Scientist: The target is an LTXXQ motif family protein from Mucilaginibacter.

Target sequence: MKTRIFTLFASCFTLVFMLNTSLVFSQDIAATMKSRTPEEKAQGLTMIMKSKLNLDSAQTTKVQAINLKYAIKTDPIMKGDGGKFAKFKQLKEIQKDKNADLKAVFTADQYQQYQTLQEEMKEKIKENMKEHKQS

Starting minibinder: SKEEVKIILEYIANIIMKNIDKDADEVDRIVSPLMDIAISIAGRGSLIEIVLKELKEAKSDEERFTALAALAFLSPDDDDNYEGVAILLDDDN

This is the structural model for those sequences.
């Protein structure tokens, strides 16, 4: 089985299937996601949003630009030496701004579906955090 | 020992709540070693369960923020966990 095909689809599937499927993918994919560039993260997230929210071509282009903008903003914060509370506050403000930009692109129905997707992500993240074991 | 852990978590919550608008580095300096002690006593998974219960039962935006901030301190040193915690904060409230 050719590794190149699975690598391309793994980057696209990571965020969607971690949020909507079994926990097994979250652990392996989370380790791989640590090495991803902001552009790779933005491209993967955009493909998930296109599929889940049924974005048209014009919307997909705008969402890709928004996802890239905010992936670039978050990358140095996540990789930097700041404390966990400082990172938490900064990421909170960035996510608020990102949602405002996305809301301007989505229809009301699409934004409601986006909020549902975010709730699914929240539940998955909570479950993943509960399963983290000290070693 | 669980009683001691709850006391530590309550002290942490009070520090976070009283210092929301202050220098985040000061909060990090005070809270991080306390949380590490709590983790060594009770385990990260046990503490996360406690804080998630408090988040579910929170009655104010301040209590919710404090619980979410405590989850940030409990997160592993994995960059994706910080992005995930930020998503937890965005509930349009």

Colleague: All the structures and binding outcomes here are computed predictions, not measurements.

Scientist: What happens with methionine in place of the binder's Phe65, which rests against the target's Phe85, Phe88 and Lys92?

Colleague: The calculation disfavors it, so the starting design remains the parent, the design we build on. The variant has no reliable predicted pose. A flexible methionine probably fits the target's phenylalanines less well than a flat aromatic ring does.

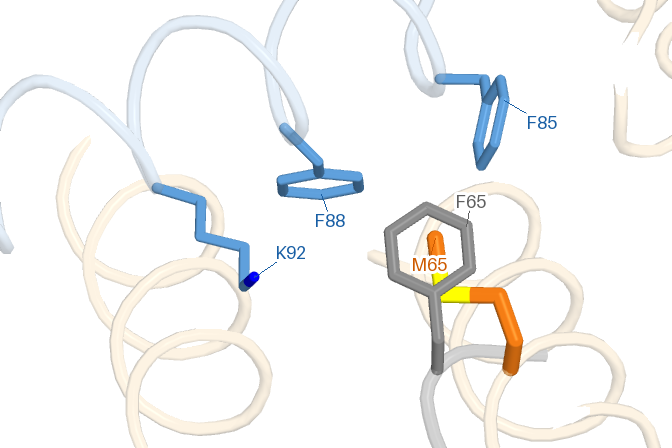
Methionine in place of the binder's Phe65, with the old side chain gray, the new one orange, and the target's Phe85, Phe88 and Lys92 blue. Dashes in these pictures mark polar contacts in a single prediction; the text follows the consensus of the predictions, so the two can differ.

Scientist: Take phenylalanine in place of Leu52, serine in place of Ala69 and isoleucine in place of Phe73. On the target, Leu52 touches Lys126 and Lys130, Ala69 touches Phe85 and Phe88, and Phe73 touches Lys84 and Phe85.

Colleague: The modelled interaction is essentially unchanged, and the parent stays. Ser69 keeps alanine's contacts, but Phe52 loses Lys130 and Ile73 loses Lys84. The binder's Glu49 and Asp80 gain salt bridges, which may offset the lost packing.

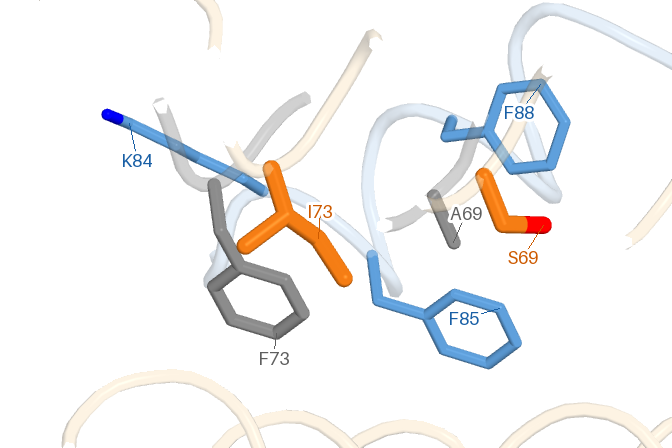
Serine in place of Ala69 and isoleucine in place of Phe73, beside the target's Lys84, Phe85 and Phe88.

Scientist: How about threonine in place of Leu68 and alanine in place of Leu89? Both leucines lie against the target's Phe88, and Leu89 also meets Lys92.

Colleague: This variant is far more likely to bind, by the model, and becomes the parent. Both smaller residues keep those contacts. The binder's Ile87 and Leu88 now reach the target's Ile125, and its Asp90 hydrogen-bonds to Gln118. Less bulk around Phe88 may let the binder settle closer, though neither change is tested alone.

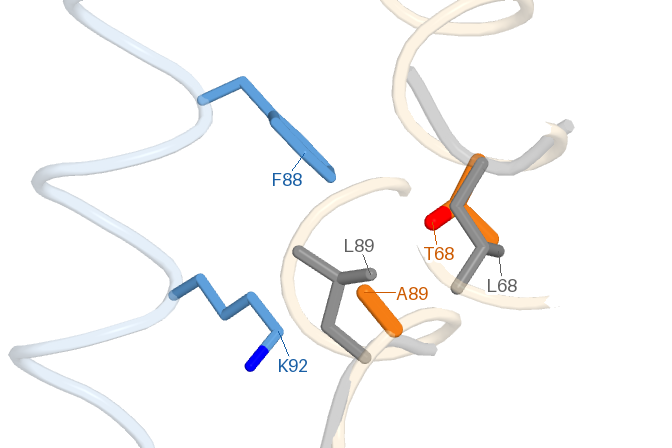
Alanine in place of Leu89 and threonine in place of Leu68, near the target's Phe88 and Lys92.

Scientist: Consider valine in place of Ile20, alanine in place of Asp28, threonine in place of Asp78 and aspartate in place of Asn93. Ile20's backbone bonds to the target's Lys89, and Asp28 hydrogen-bonds to the target's backbone at Lys84, Phe85 and Ala86. Asp78 has no stable partner, while Asn93 grazes Gln115.

Colleague: The modelled interaction gets much weaker, so we keep the parent. Val20 retains its bond, but the other new residues make no lasting contact, and the binder's Asp92 loses the target's Tyr111. Asp28 is my main suspect, since its carboxylate appears to cap the start of a target helix, which alanine cannot do.

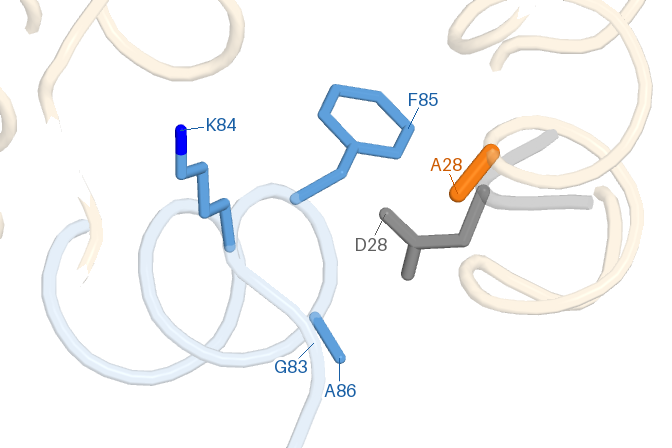
Alanine in place of Asp28, facing the target's Gly83, Lys84, Phe85 and Ala86.

Scientist: And leucine in place of Pro76, with isoleucine in place of Asn81? Both originals brush the target's His132, and Asn81 also brushes Met129.

Colleague: That pair is disfavored by the calculation and dropped. Neither new side chain finds a steady partner, the binder shifts, and its Tyr82 and Asp90 lose contacts. The added bulk or branching may disturb the loop and the helix that follows.

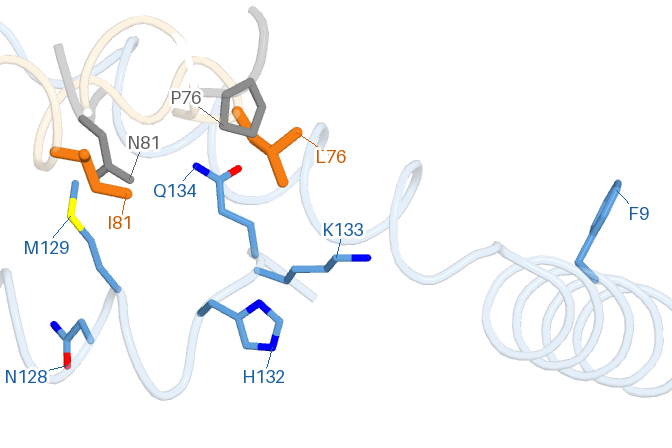
Isoleucine in place of Asn81 and leucine in place of Pro76, with target residues including Asn128, Met129 and His132.

Scientist: Suppose we put glutamine in place of Leu52, glutamate in place of Ala69 and serine in place of Ala72. Leu52 lies along the target's Lys126 and Lys130, both alanines touch its Phe88, and Ala69 also touches Phe85.

Colleague: By the model, binding becomes much less likely, and the parent stands. No dependable pose emerges. All these changes add polarity, and burying a glutamate against aromatic rings seems especially costly.

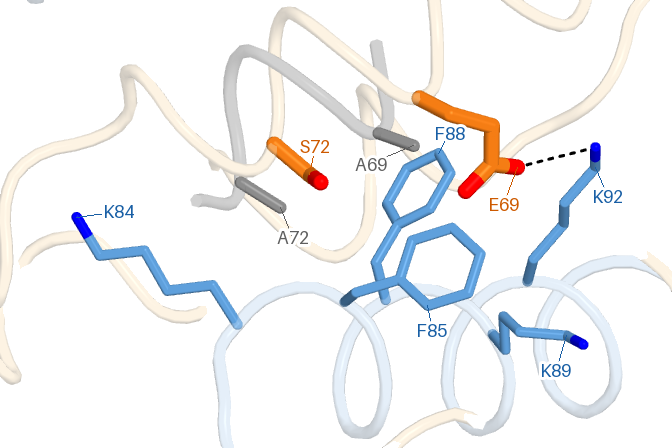
Glutamate in place of Ala69 and serine in place of Ala72, with target residues including Phe85 and Phe88.

Scientist: What about lysine in place of Ala86, which touches the target's Leu91, and glycine in place of Ala89, which touches Phe88 and Lys92?

Colleague: The calculation strongly disfavors them, and neither is kept. Lys86 extends to the target's Lys92 and Gln95, but Gly89 loses Phe88. The binder's Asp90 trades its hydrogen bonds for a salt bridge with Lys92. Glycine may leave a hollow and loosen the helix, while lysine brings positive charge to a lysine-rich surface.

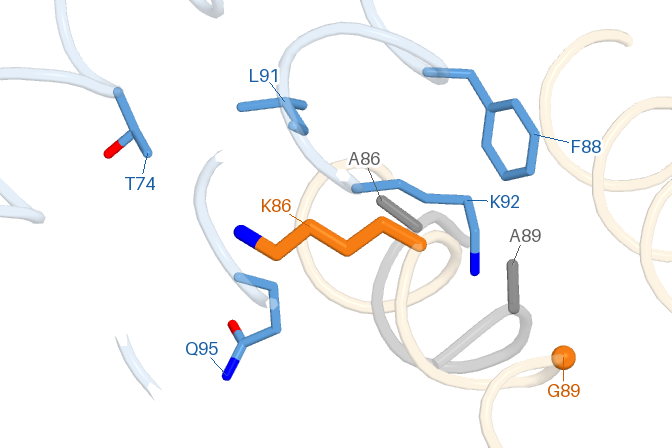
Lysine in place of Ala86 and glycine in place of Ala89, near the target's Phe88, Leu91, Lys92 and Gln95.

Scientist: Now combine tryptophan in place of Phe65, alanine in place of Leu88 and glycine in place of Ala89. Phe65 and Ala89 share the target's Phe88 and Lys92, while Leu88 contacts Lys122, Ile125 and Lys126.

Colleague: The modelled interaction is far weaker, leaving the parent as it is. Without a trustworthy pose, I can only suggest that tryptophan crowds its site while the smaller residues remove useful packing.

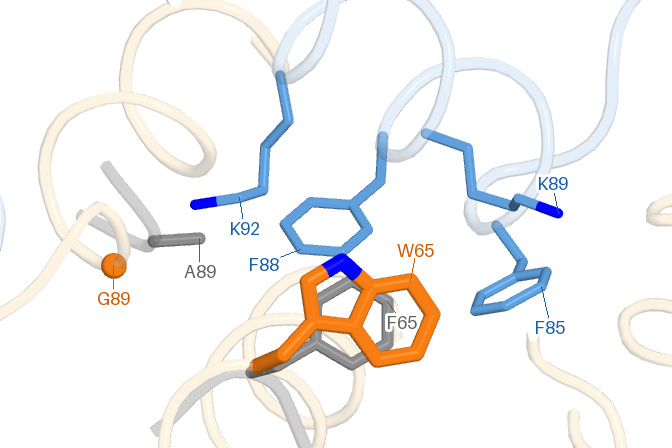
Tryptophan in place of Phe65 and glycine in place of Ala89, beside the target's Phe85, Phe88, Lys89 and Lys92.

Scientist: How does the binder fare with leucine in place of Asp28, glycine in place of Ala69 and phenylalanine in place of Leu71? Asp28 bonds to the target's backbone, Ala69 sits against Phe85 and Phe88, and Leu71 meets Met129.

Colleague: It is much less likely to bind, by the model, so these changes are discarded. The pose is uncertain. Leucine cannot accept aspartate's hydrogen bonds, although glycine's flexibility or phenylalanine's bulk could also contribute.

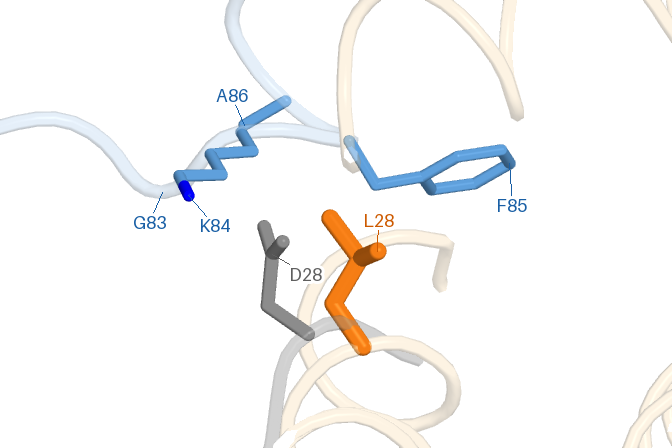
Leucine in place of Asp28, laid onto the parent's pose beside the target's Gly83, Lys84, Phe85 and Ala86.

Scientist: What does phenylalanine in place of Tyr82 do? The tyrosine rests on the target's Lys84 and Lys87.

Colleague: The modelled interaction gets stronger, making this the parent. Phe82 keeps both lysines and adds the target's Met78 and Leu91. Only a hydroxyl is removed, so the ring probably settles more easily among these nonpolar side chains and the lysines' carbon stems.

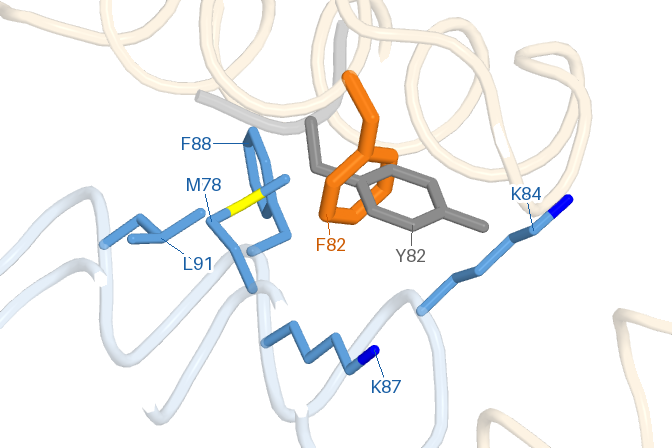
Phenylalanine in place of Tyr82, among the target's Met78, Lys84, Lys87, Phe88 and Leu91.

Scientist: Take glutamate in place of Met17, glycine in place of Ile20, valine in place of Ser75 and asparagine in place of Asp92. Met17 has no regular contact. The backbones of Ile20 and Ser75 bond to the target's Lys89 and Lys84, respectively, and Asp92 bonds to Tyr111 and Gln115.

Colleague: The calculation favors this variant, and all its changes carry forward. Glu17 stays off the interface, and both backbone bonds survive. Asn92 keeps its partners and adds the target's Asn99 and Gln118, perhaps because an amide both donates and accepts hydrogen bonds. Elsewhere, the binder's Asp77 pairs with Lys87 and its Leu88 reaches Met129, so the credit is unresolved.

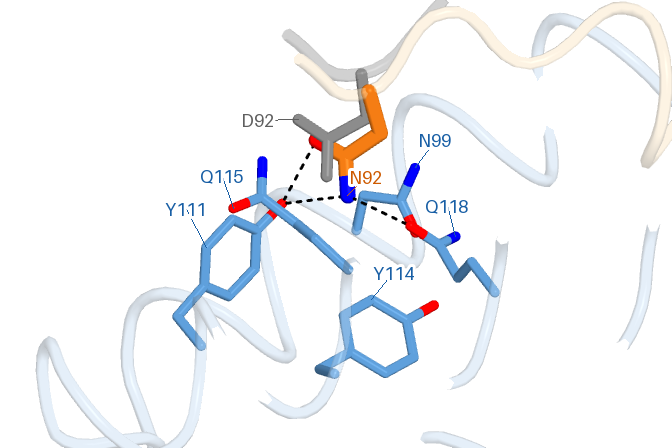
Asparagine in place of Asp92, with the target's Asn99, Tyr111, Tyr114, Gln115 and Gln118.

Scientist: And aspartate in place of Gly20, whose backbone bonds to the target's Lys89?

Colleague: The calculation has no real preference, so glycine stays. The bond persists, and no salt bridge appears. Every residue tried here makes that same bond, suggesting the side chain matters little.

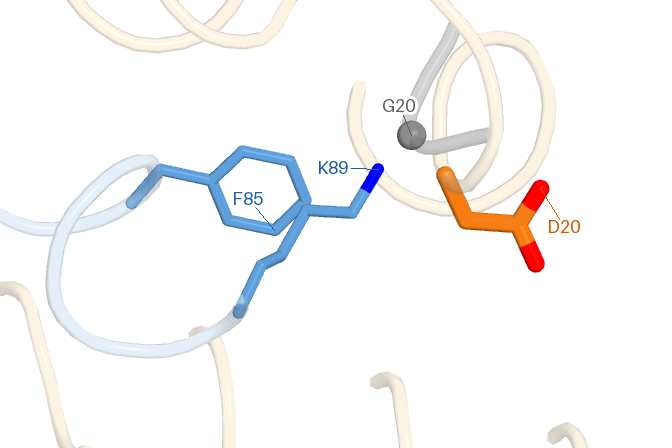
Aspartate in place of Gly20, near the target's Phe85 and Lys89.

Scientist: What about phenylalanine in place of Leu52, with asparagine in place of Asp77? Leu52 touches the target's Lys126 and Lys130, while Asp77 touches Lys84 and forms a salt bridge with Lys87.

Colleague: This pair is heavily disfavored by the calculation, and the parent is retained. Phe52 exchanges Lys130 for Met129, and Asn77 loses the salt bridge. Phe52 also appears in the earlier neutral variant, so I suspect the missing charge, although the parents differ.

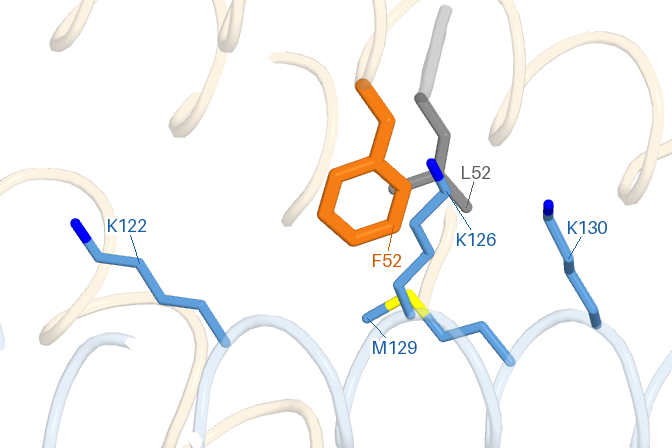
Phenylalanine in place of Leu52, beside the target's Lys122, Lys126, Met129 and Lys130.

Scientist: Consider just valine in place of Ala69, against the target's Phe85 and Phe88.

Colleague: Binding is less likely, by the model, so alanine remains. Valine touches the same rings, but the binder's Leu88 loses the target's Met129. The space seems tight enough that a branched side chain nudges the surfaces apart.

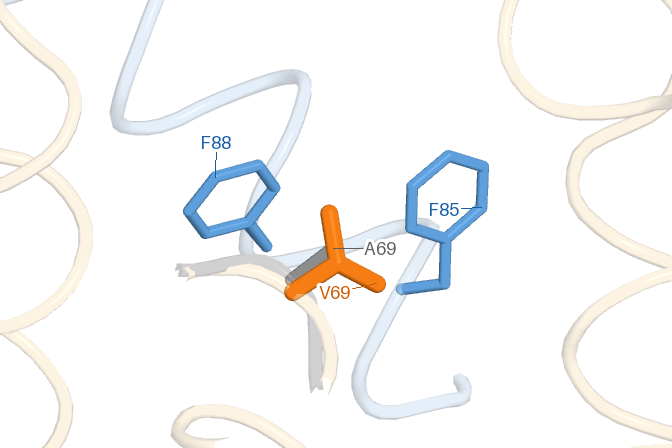
Valine in place of Ala69, against the target's Phe85 and Phe88.

Scientist: How about isoleucine in place of Val75, whose backbone bonds to the target's Lys84, and leucine in place of Ile87, which touches Ile125?

Colleague: The modelled interaction holds about level, and the parent stays. Ile75 adds the target's Met129, while Leu87 adds Gln95, Met121 and Lys122. These extra contacts bring no clear predicted benefit, and the structure doesn't reveal why.

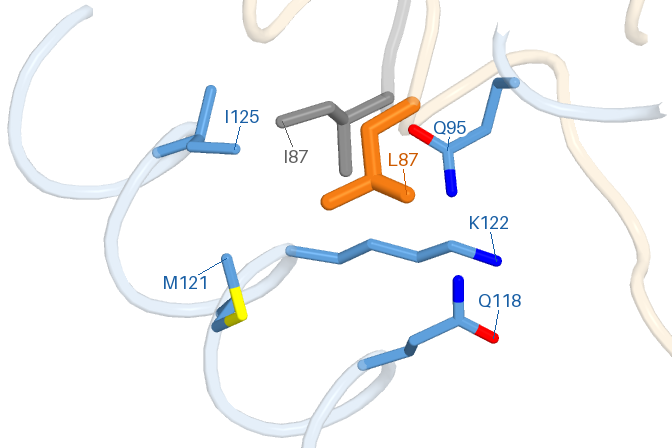
Leucine in place of Ile87, with the target's Gln95, Gln118, Met121, Lys122 and Ile125.

Scientist: Suppose we use leucine in place of Ala69 and alanine in place of Phe73. Ala69 meets the target's Phe85 and Phe88, and Phe73 covers Lys84 and Phe85.

Colleague: The modelled interaction weakens sharply, so both are dropped. Leu69 still touches the rings, but Ala73 keeps only its backbone bond to Lys84. The binder's Phe65 loses Phe85, and its Asp28 loses the bond to Ala86. Crowding at one position and a gap at the other probably unseat this patch.

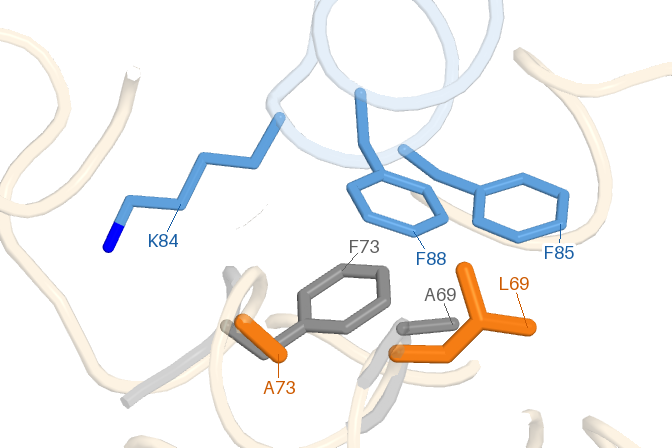
Alanine in place of Phe73 and leucine in place of Ala69, near the target's Lys84, Phe85 and Phe88.

Scientist: What happens with serine in place of Ala13, alanine in place of Pro76 and leucine in place of Asn81? Ala13 has no stable contact, Pro76 skims the target's Lys84, and Asn81 bonds to Asn128 and touches Met129.

Colleague: The variant is favored by the calculation and becomes the parent. Ser13 stays clear of the target, Ala76 settles against Lys84, and Leu81 lies against Asn128, Met129 and His132. The binder's Phe82 also reaches Phe88, though the backbone bonds to Lys84 disappear. Leucine suits a helix better than the isoleucine tried earlier, which may help, but the accompanying changes differ too.

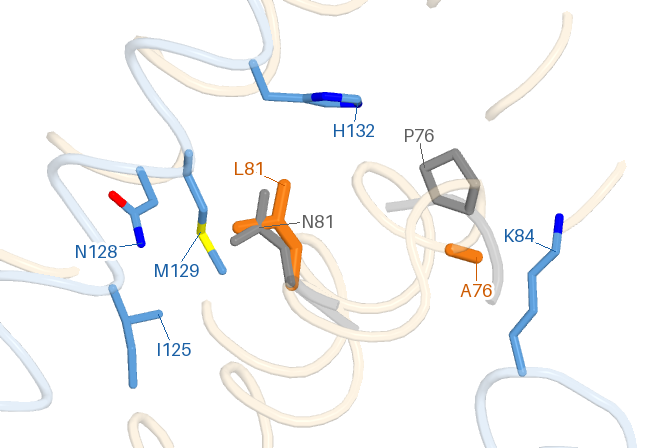
Leucine in place of Asn81 and alanine in place of Pro76, with the target's Lys84, Ile125, Asn128, Met129 and His132.

Scientist: Which design is best overall?

Colleague: That last variant. The model finds it far more likely to bind than the starting design and is confident of its interface.

Final sequence: SKEEVKIILEYISNIIEKNGDKDADEVDRIVSPLMDIAISIAGRGSLIEIVLKELKEAKSDEERFTATAALAFLVADDDDLFEGVAILADDNN

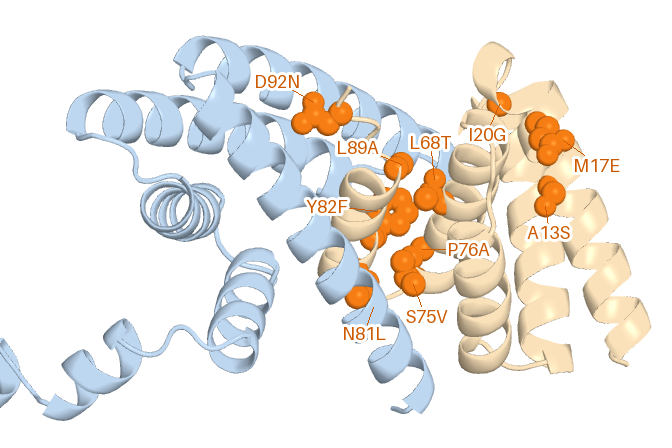
The final complex, with the target pale blue, the binder pale orange, and side chains that differ from the start as orange spheres.

Scientist: So what does this target want from a binder?

Colleague: The predictions favor a snug fit around the target's Phe85 and Phe88, using the binder's Phe65 and Phe73 alongside compact Thr68, Ala69, Ala72 and Ala89. They favor phenylalanine over tyrosine at binder position 82, beside the target's Met78 and Leu91. The binder's nonpolar Leu81, Ile87 and Leu88 cover the patch around the target's Ile125 and Met129.

At the edges, the favored designs keep Asp28 against the target's backbone, Asp77 near its lysines and His132, and Asp90 and Asn92 bonded into the polar patch around Asn99, Tyr111 and Gln118.

The clearest things to avoid are methionine at binder position 65 and side chains bulkier than serine at 69. Combined changes also caution against glycine at 69 or 89 and against replacing Asp28 or Asp77.